# Editing a nanobody against the sulfur carrier protein CysO

The target is the archaeal sulfur carrier protein CysO: MKIREIYVRFFGIISSETGHKEIKISTDAKNIGELIVEVCNKYDNLKKRLLSSEDSVLNRHVRCYVNGMDIRLIREYKTRLMDGDKILFLVSFQGG

The starting binder is a nanobody (VHH) of 122 residues: QVQLQESGGGLVQAGGSLRLSCAAAGRTSGINVVGWFRQAPGKEREFVGTMDWRSGETYYADSVKGRFIISRDNAKNTVYLQMNSLKPEDTAVYYCAAEVFDRGERTWDDYWGQGTQVTVSS

Folding the sequences together gives this model.
Amino acid sequence: MKIREIYVRFFGIISSETGHKEIKISTDAKNIGELIVEVCNKYDNLKKRLLSSEDSVLNRHVRCYVNGMDIRLIREYKTRLMDGDKILFLVSFQGG
Amino acid sequence: QVQLQESGGGLVQAGGSLRLSCAAAGRTSGINVVGWFRQAPGKEREFVGTMDWRSGETYYADSVKGRFIISRDNAKNTVYLQMNSLKPEDTAVYYCAAEVFDRGERTWDDYWGQGTQVTVSS
């Protein structure tokens, strides 16, 4: 079991509504999917903003970046975590 | 480093329109998102809207949705805030801000403009 130190950052409506700008988390999560669940279990106001009605699935308007790269361009929820990774969540939405 | 400069603020009558600009200069390749925020006298700074720098996706606060439109110039590093149907409660200093991933430092950083005053008279 490998413990990683991960930095999770927020911008826009997420940081404004929740009051969280950056959190540092020590975690054994292997990928972004596991990290999301852990963060949302720890911070209820982040859970309400980040997740859809399904506890492990991001709201369709939420974007997640790892070290500047959108996880949709990597492996989405299976994107592996490395020690020191810098994560950003924000809401963005282009209406249909 | 990224430098942001707002312009276009001023005095306008209720029901009117005004367009703000936010010009980005410097190391702009790392910009992920640009946002608009505002602060009225005696109030906390509040979110207005964001635009994802690459995709152009936007998101707005409920208080301005349908009245404010964020856009960008395809040829320039400039983001606009078109404000329509202005109300006295839209009076505030408006700021643009960018969230940037610095590949050299491997950090997310915020950059803020100086602000531009918008005053909506009744």
């Amino acid at each position: 079991m490998k413990i990683r130190e991960i930095y999770v950052r927020f911008f826009g409506i997420i940081s404004s509504e929740t009051g969280h700008k950056e959190i540092k988390i020590s975690t054994d999560a292997k990928n972004i999917g596991e990290l999301i669940v852990e963060v949302c279990n720890k911070y209820d106001n982040l859970k309400k903003r980040l997740l859809s009605s399904e506890d492990s699935v991001l709201n369709r308007h939420v974007r997640c970046y790892v070290n500047g790269m959108d996880i949709r361009l990597i492996r989405e929820y299976k994107t592996r975590l490395m020690d020191g990774d810098k994560i950003l969540f924000l809401v963005s939405f282009q209406g249909g | 480093q990224v430098q942001l400069q707002e312009s276009g603020g001023g005095l306008v009558q209720a029901g009117g329109s005004l367009r703000l600009s936010c010009a980005a200069a410097g190391r702009t390749s790392g910009i992920n998102v640009v946002g608009w925020f505002r602060q009225a006298p005696g109030k906390e700074r509040e979110f207005v809207g964001t635009m994802d720098w690459r995709s152009g996706e936007t998101y707005y606060a409920d208080s301005v949705k349908g009245r404010f439109i964020i856009s960008r110039d395809n040829a320039k590093n400039t983001v606009y805030l078109q404000m329509n149907s202005l109300k006295p409660e839209d009076t505030a200093v408006y700021y643009c801000a960018a969230e940037v991933f610095d590949r050299g430092e491997r950090t997310w950083d915020d950059y803020w403009g100086q602000g531009t005053q918008v005053t909506v008279s009744s």

Numbering runs sequentially along each chain and follows no antibody scheme. Nothing here is measured: the structures are predicted, and each effect on binding is a computational judgement of the modelled interface.

The site on CysO is a largely hydrophobic patch formed by F11, G12, I13, L88, L90 and V91. Around it lie the basic residues R9, K21, R49, R63 and K86, together with Y65, the N67–G68 loop and the S92–Q94 tail.

The nanobody surrounds target F11 with V33, F37, T50, A97 and E99. On one flank, its CDR2 residues E57 and Y59 reach target R63, R49 and the tail. On the other, its CDR3 residues F101 and W108 rest against target G68 and K86. Each candidate is made from the best design so far, called the reference, and compared with it.

## Y59R and F101G

Predicted binding to CysO deteriorates sharply after Y59R and F101G. Binder Y59 normally lies against target I13 and V91 and hydrogen-bonds to R49, while binder F101 covers target N67, G68 and K86. With both rings gone, the nanobody cannot be placed reliably, and neither edit can be singled out.

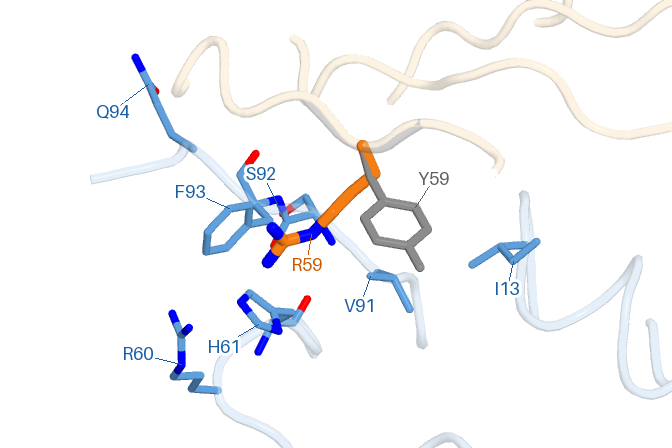
Y59R laid onto the earlier design's pose, with the old side chain gray, the new one orange and target residues, including I13, V91 and F93, blue. The close-ups each come from a single predicted structure, whose polar contacts are dashed; some don't hold up in repeat predictions, and the text doesn't count them.

## F101W and D110E

The candidate with F101W and D110E is predicted to bind more strongly than the reference. Tryptophan keeps the phenylalanine's contacts with target N67, G68 and K86 and adds a hydrogen bond to the N67 backbone, which its indole NH allows. At binder position 110, glutamate retains the salt bridge to target K21, gives up the one to R9 and reaches F11. Either edit could be responsible, and both pass into the new reference.

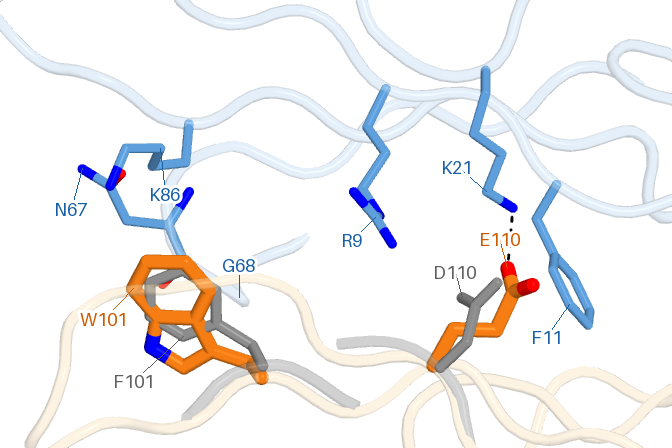
F101W and D110E with target R9, F11, K21, N67, G68 and K86.

## A97N

Where A97N is made, modelled affinity falls steeply. Asparagine at this CDR3 position touches target F11 just as alanine does, but binder F37 loses that ring and binder E99 loses its salt bridge to target K21. A larger side chain seems to disturb its neighbours here.

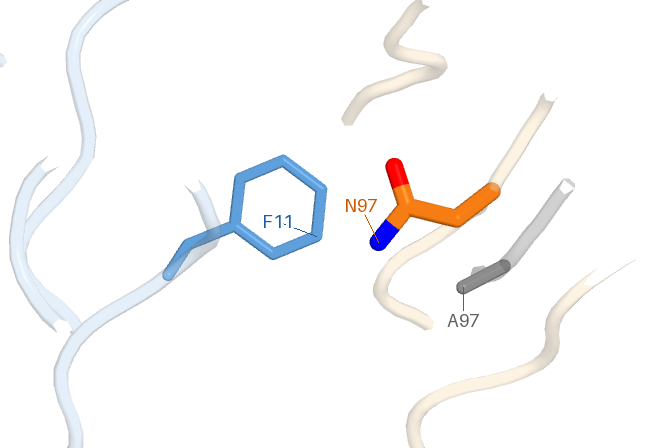
A97N beside target F11.

## E99I

Swap in E99I and the nanobody ends up a stronger predicted binder. The CDR3 glutamate forms salt bridges with target R9 and K21 while lying across F11 and L88. Isoleucine keeps only the nonpolar contacts, so a hydrophobic side chain apparently suits this spot better than a charge that is costly to strip of water. Binder T50 also loosens from target F11, and binder E57 loses its hydrogen bond to target S92. E99I is carried forward.

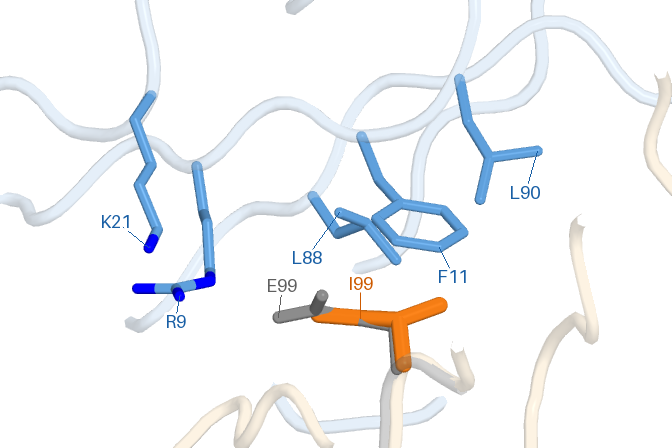
E99I with target R9, F11, K21, L88 and L90.

## W101Y

For this binder, W101Y is expected to hinder binding. Tyrosine still covers target N67, G68 and K86, and binder W108 gains a contact with target I87, but the hydrogen bond to the N67 backbone disappears. That bond, perhaps with the broader indole surface, is the likely advantage of tryptophan.

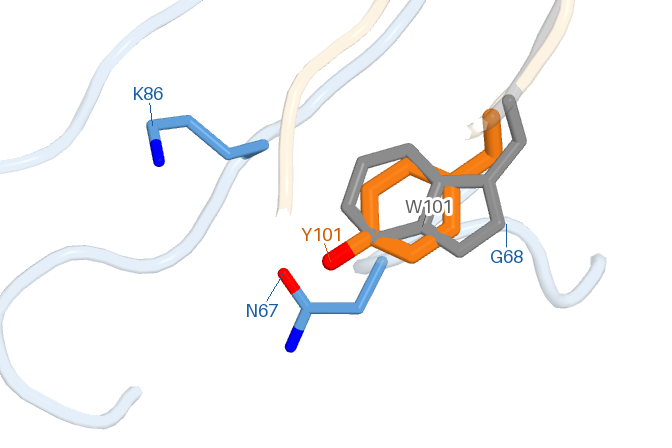
W101Y against target N67, G68 and K86.

## A97D

Computed binding after A97D is far poorer. Alanine touches target F11, whereas aspartate finds no lasting partner, and binder V33 and F37 both come away from the ring. New contacts elsewhere, including a salt bridge from binder E57 to target R72, do not compensate. Extra bulk and charge probably both disrupt this hydrophobic cluster.

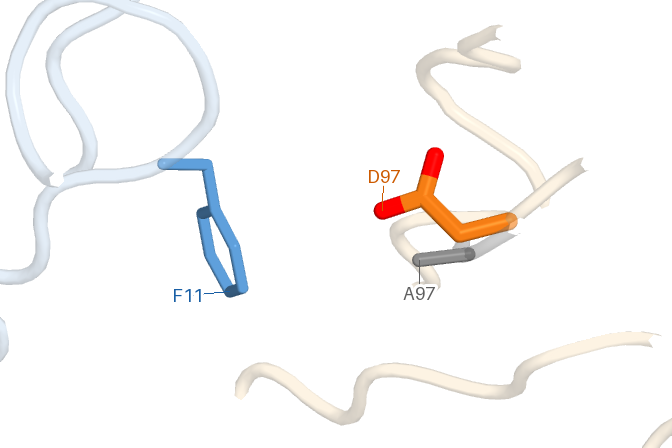
A97D beside target F11.

## E57R

The E57R candidate is predicted to bind about as strongly as the reference. The edit replaces a salt bridge to target R63 with a positive charge near R63 and R72, while contact with F93 persists. Such tolerance of a charge reversal suggests that the bridge contributes little overall. The reference keeps E57.

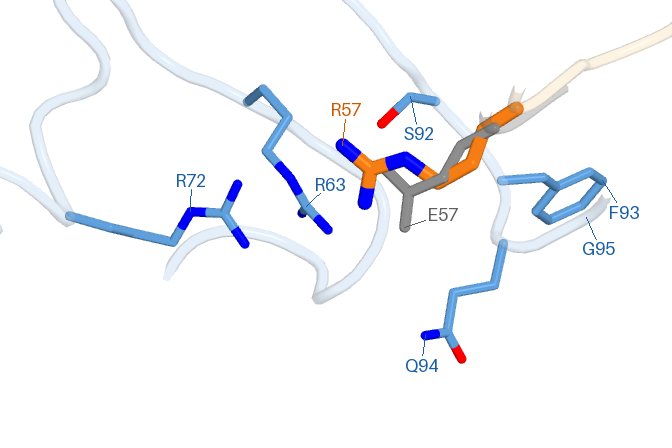
E57R with target R63, R72 and F93.

## N32D and D52A

With N32D and D52A in place, predicted affinity slips. In CDR1, N32 rests on target Y65, and aspartate holds no consistent contact. In CDR2, D52 only grazes target Y65 and S92, and alanine grazes S92 alone. Both edits withdraw from Y65, a plausible cause, though their effects cannot be separated.

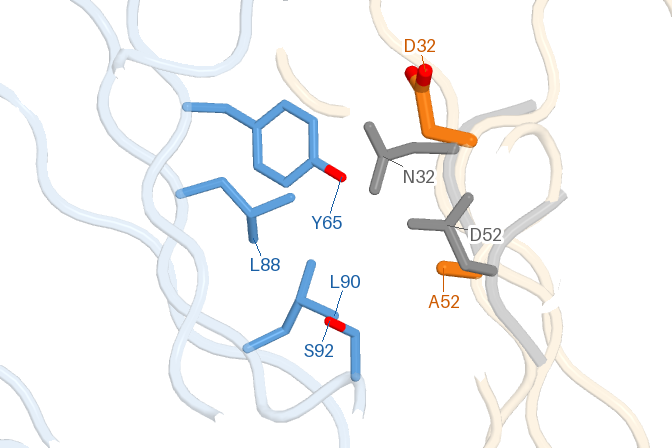
N32D and D52A with target Y65, L88, L90 and S92.

## T50I

Introduce T50I and the nanobody becomes a much weaker binder in the model. This CDR2 threonine sits lightly against target F11, G12, V91 and S92. Isoleucine reaches target L90, but the whole pose moves: binder F47 leaves target G12 and I13, and binder E57 leaves target F93. The space beside threonine probably cannot take the larger side chain.

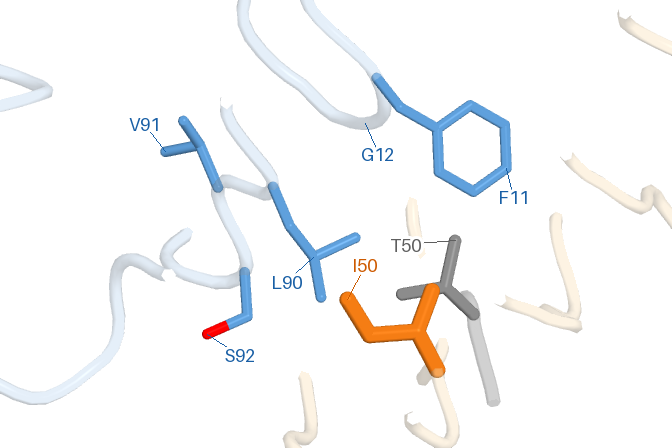
T50I among target F11, G12, L90, V91 and S92.

## A97V

A97V is predicted to hinder binding severely. Valine preserves the contact with target F11, yet binder I99 loses target L88, and binder T58 and Y59 lose their hold on target Q94. Polar, charged and nonpolar replacements all fare badly at position 97, which points to size as their shared problem.

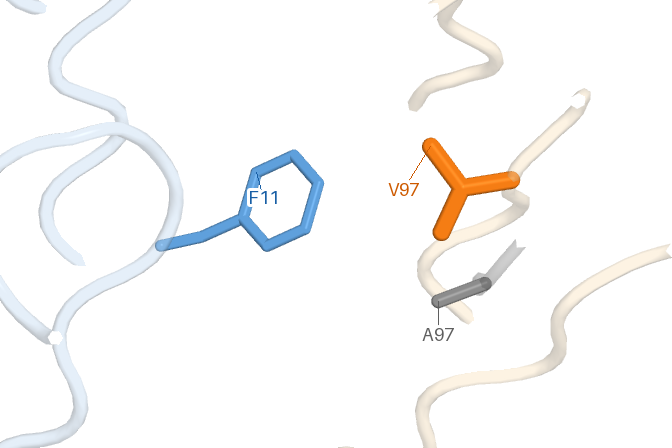
A97V beside target F11.

## Y59T and A98G

Modelled binding deteriorates greatly after Y59T and A98G. Threonine stays on target V91 and F93 and hydrogen-bonds to the V91 backbone, but lacks the tyrosine's reach to I13, R49 and Q94. The backbone bond from binder T58 to target Q94 also goes, as does the contact of binder F37 with target G12. Glycine at 98 removes a marginal contact with target F11 and may loosen CDR3, so either edit could contribute.

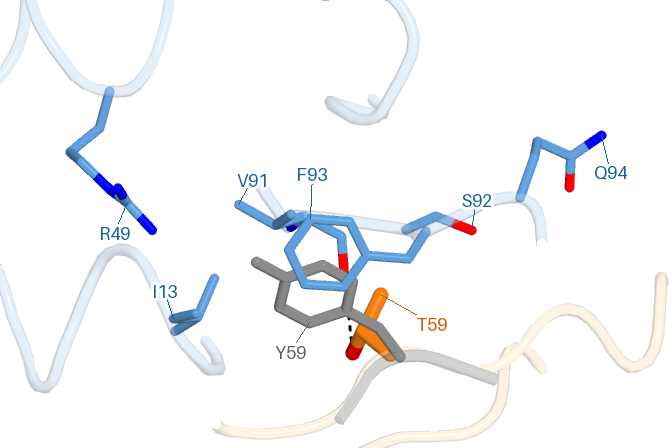
Y59T with target I13, R49, V91, F93 and Q94.

## R106G

The R106G candidate is expected to bind less strongly than the reference. This CDR3 position hydrogen-bonds to target K86 through its backbone, and glycine does the same. The contacts do not explain the loss, although added loop flexibility is one possibility.

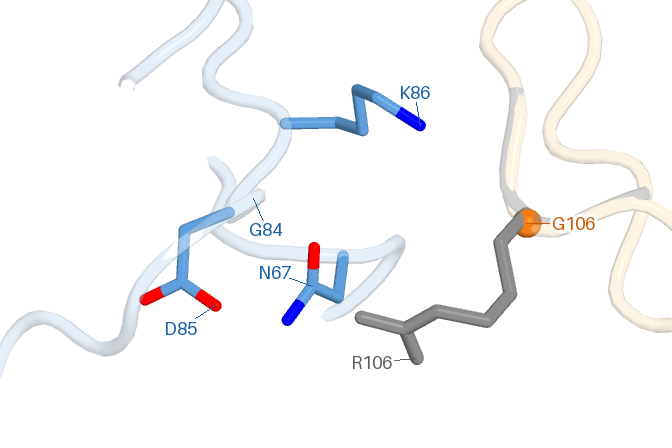
R106G near target N67, G84, D85 and K86.

## W101F and T107R

Where W101F and T107R are made together, computed affinity drops. Phenylalanine covers target N67, G68 and K86 but cannot donate the hydrogen bond to the N67 backbone. Binder position 107 only brushes target K86 with either side chain. Gains elsewhere, including a salt bridge from binder R106 to target D85, fall short. The result agrees with W101Y, though T107R may share in it.

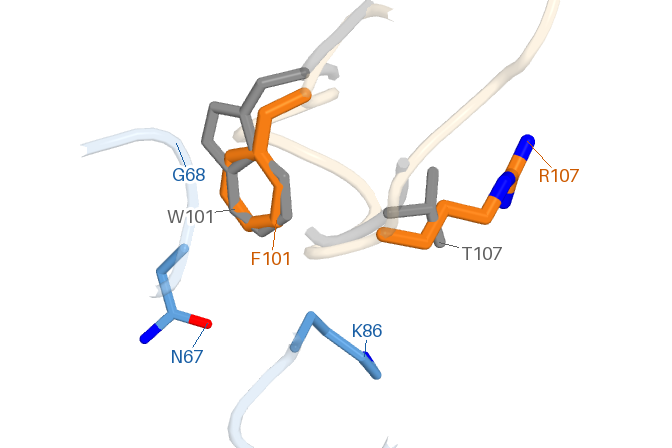
W101F and T107R with target N67, G68 and K86.

## V33A

Put in V33A and the nanobody comes out a stronger predicted binder. Both valine and alanine at this CDR1 position touch target F11 and L90, so the contacts offer no clear reason. The smaller side chain may let the surfaces settle together more easily. This candidate becomes the reference.

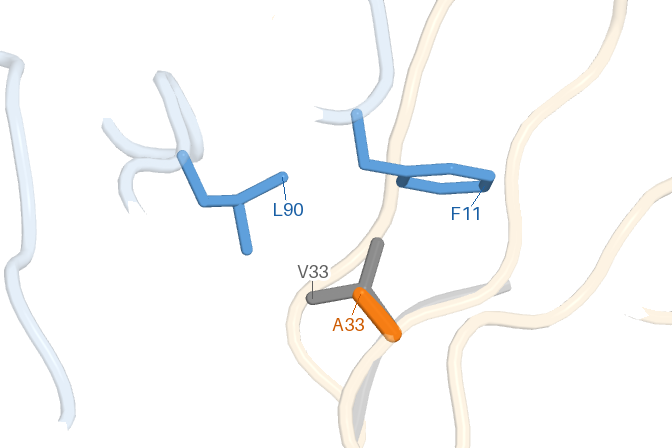
V33A against target F11 and L90.

## A33E and I99L

Together, A33E and I99L hinder predicted binding. The partners are unchanged: binder position 33 meets target F11 and L90, and position 99 meets target F11 and L88. Binder D52 gains a contact with target S92. A larger, charged side chain on hydrophobic surface is the natural suspect, but this pair alone cannot establish that.

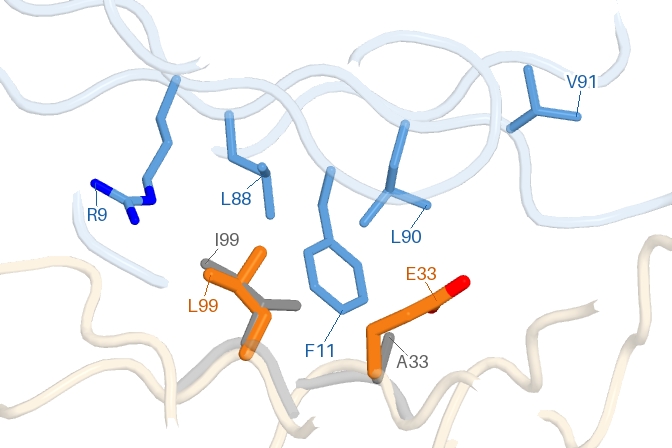
A33E and I99L with target R9, F11, L88, L90 and V91.

## E57F

Predicted binding remains comparable after E57F. Phenylalanine gives up the salt bridge to target R63 and stays against F93. Acidic, basic and aromatic side chains all keep that contact and fare alike, so charge seems unimportant here. The reference is unchanged.

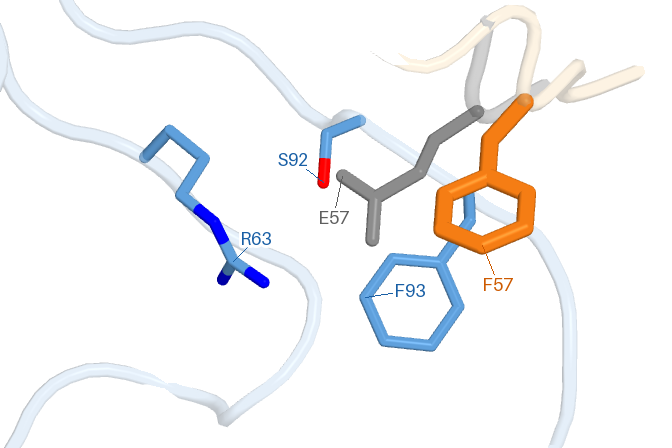
E57F with target R63, S92 and F93.

## Y59H

The Y59H candidate binds less strongly than the reference in the model. Histidine retains the tyrosine's contacts with target I13, V91, F93 and Q94, but loses S92 and the hydrogen bond to R49. The smaller ring appears to do only part of the job.

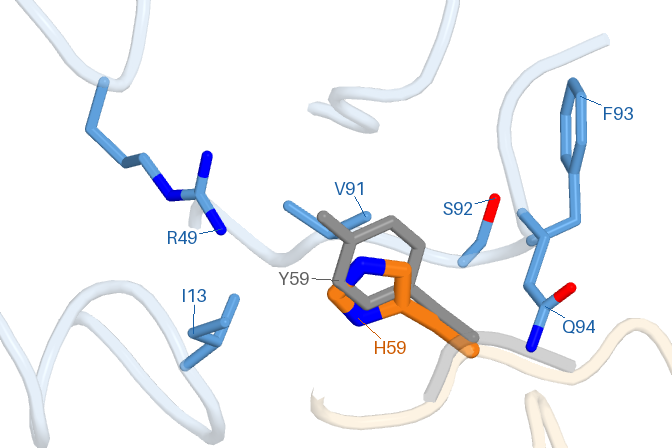
Y59H with target I13, R49 and V91 through Q94.

## Y59T

With Y59T alone, predicted affinity plunges. Of the tyrosine's partners on the target, threonine keeps only S92. Binder T58 and Y60 lose their backbone hydrogen bonds to target Q94, and binder N32 leaves target Y65. The edit is therefore costly even without A98G, probably because the ring helps hold the target's tail alongside CDR2.

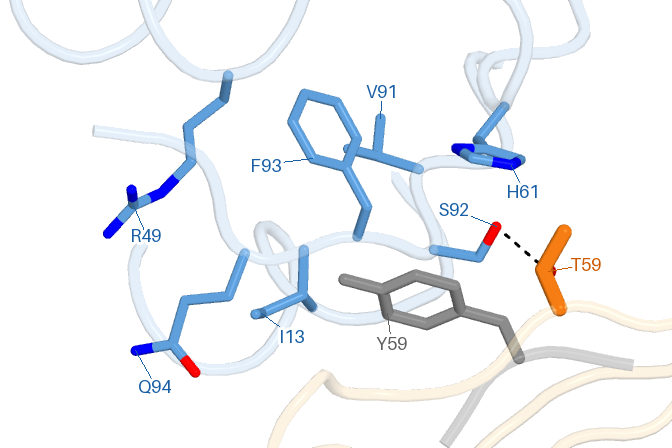
Y59T with target I13, R49, H61 and V91 through Q94.

## I99L

Swap in I99L by itself and the nanobody is predicted to bind much like the reference, which keeps I99. Leucine maintains the contacts with target F11 and L88 and adds R9, while binder D52 again meets target S92. Either aliphatic side chain seems to serve, which implicates A33E in the earlier paired loss.

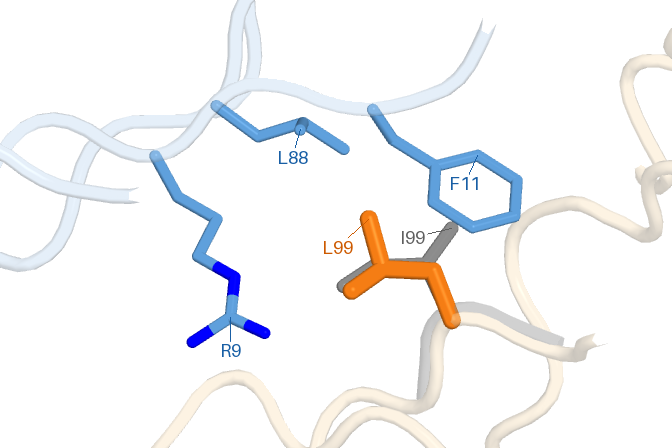
I99L with target R9, F11 and L88.

## V33A, E99I, F101W and D110E combined

The best design carries these four edits, has a confidently modelled interface and is predicted to bind far better than the starting nanobody.

Its sequence is: QVQLQESGGGLVQAGGSLRLSCAAAGRTSGINAVGWFRQAPGKEREFVGTMDWRSGETYYADSVKGRFIISRDNAKNTVYLQMNSLKPEDTAVYYCAAIVWDRGERTWDEYWGQGTQVTVSS

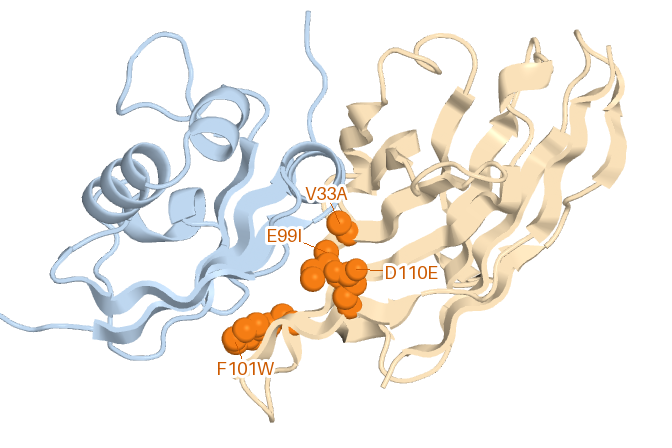
The whole final complex, with CysO pale blue, the nanobody pale orange and the side chains that differ from the start as orange spheres.

## What CysO wants from a binder

The predictions favor a snug, mostly nonpolar socket around target F11. Alongside binder F37, that means alanine at 33 and 97, threonine at 50, and isoleucine or leucine at 99, even at the expense of salt bridges.

On the flanks they favor large aromatics that also form hydrogen bonds. Binder Y59 spans target I13 and V91–Q94 and bonds to R49, while the neighbouring binder backbone pairs with the tail. Binder W101 covers the target's N67–G68 loop and bonds to its backbone. Binder W108 and F47 also sit on the target, but no edit tests them.

Salt bridges are a poor guide to predicted affinity here. Binder position 57 accepts very different side chains, and the contribution of E110, which pairs with target R9 in the final model, is never isolated.

The binder changes to avoid, by these predictions, are added bulk at 50 or 97, acidic side chains at 33, 97 or 99, smaller residues at 59 or 101, glycine at 106, and the pairing of N32D with D52A.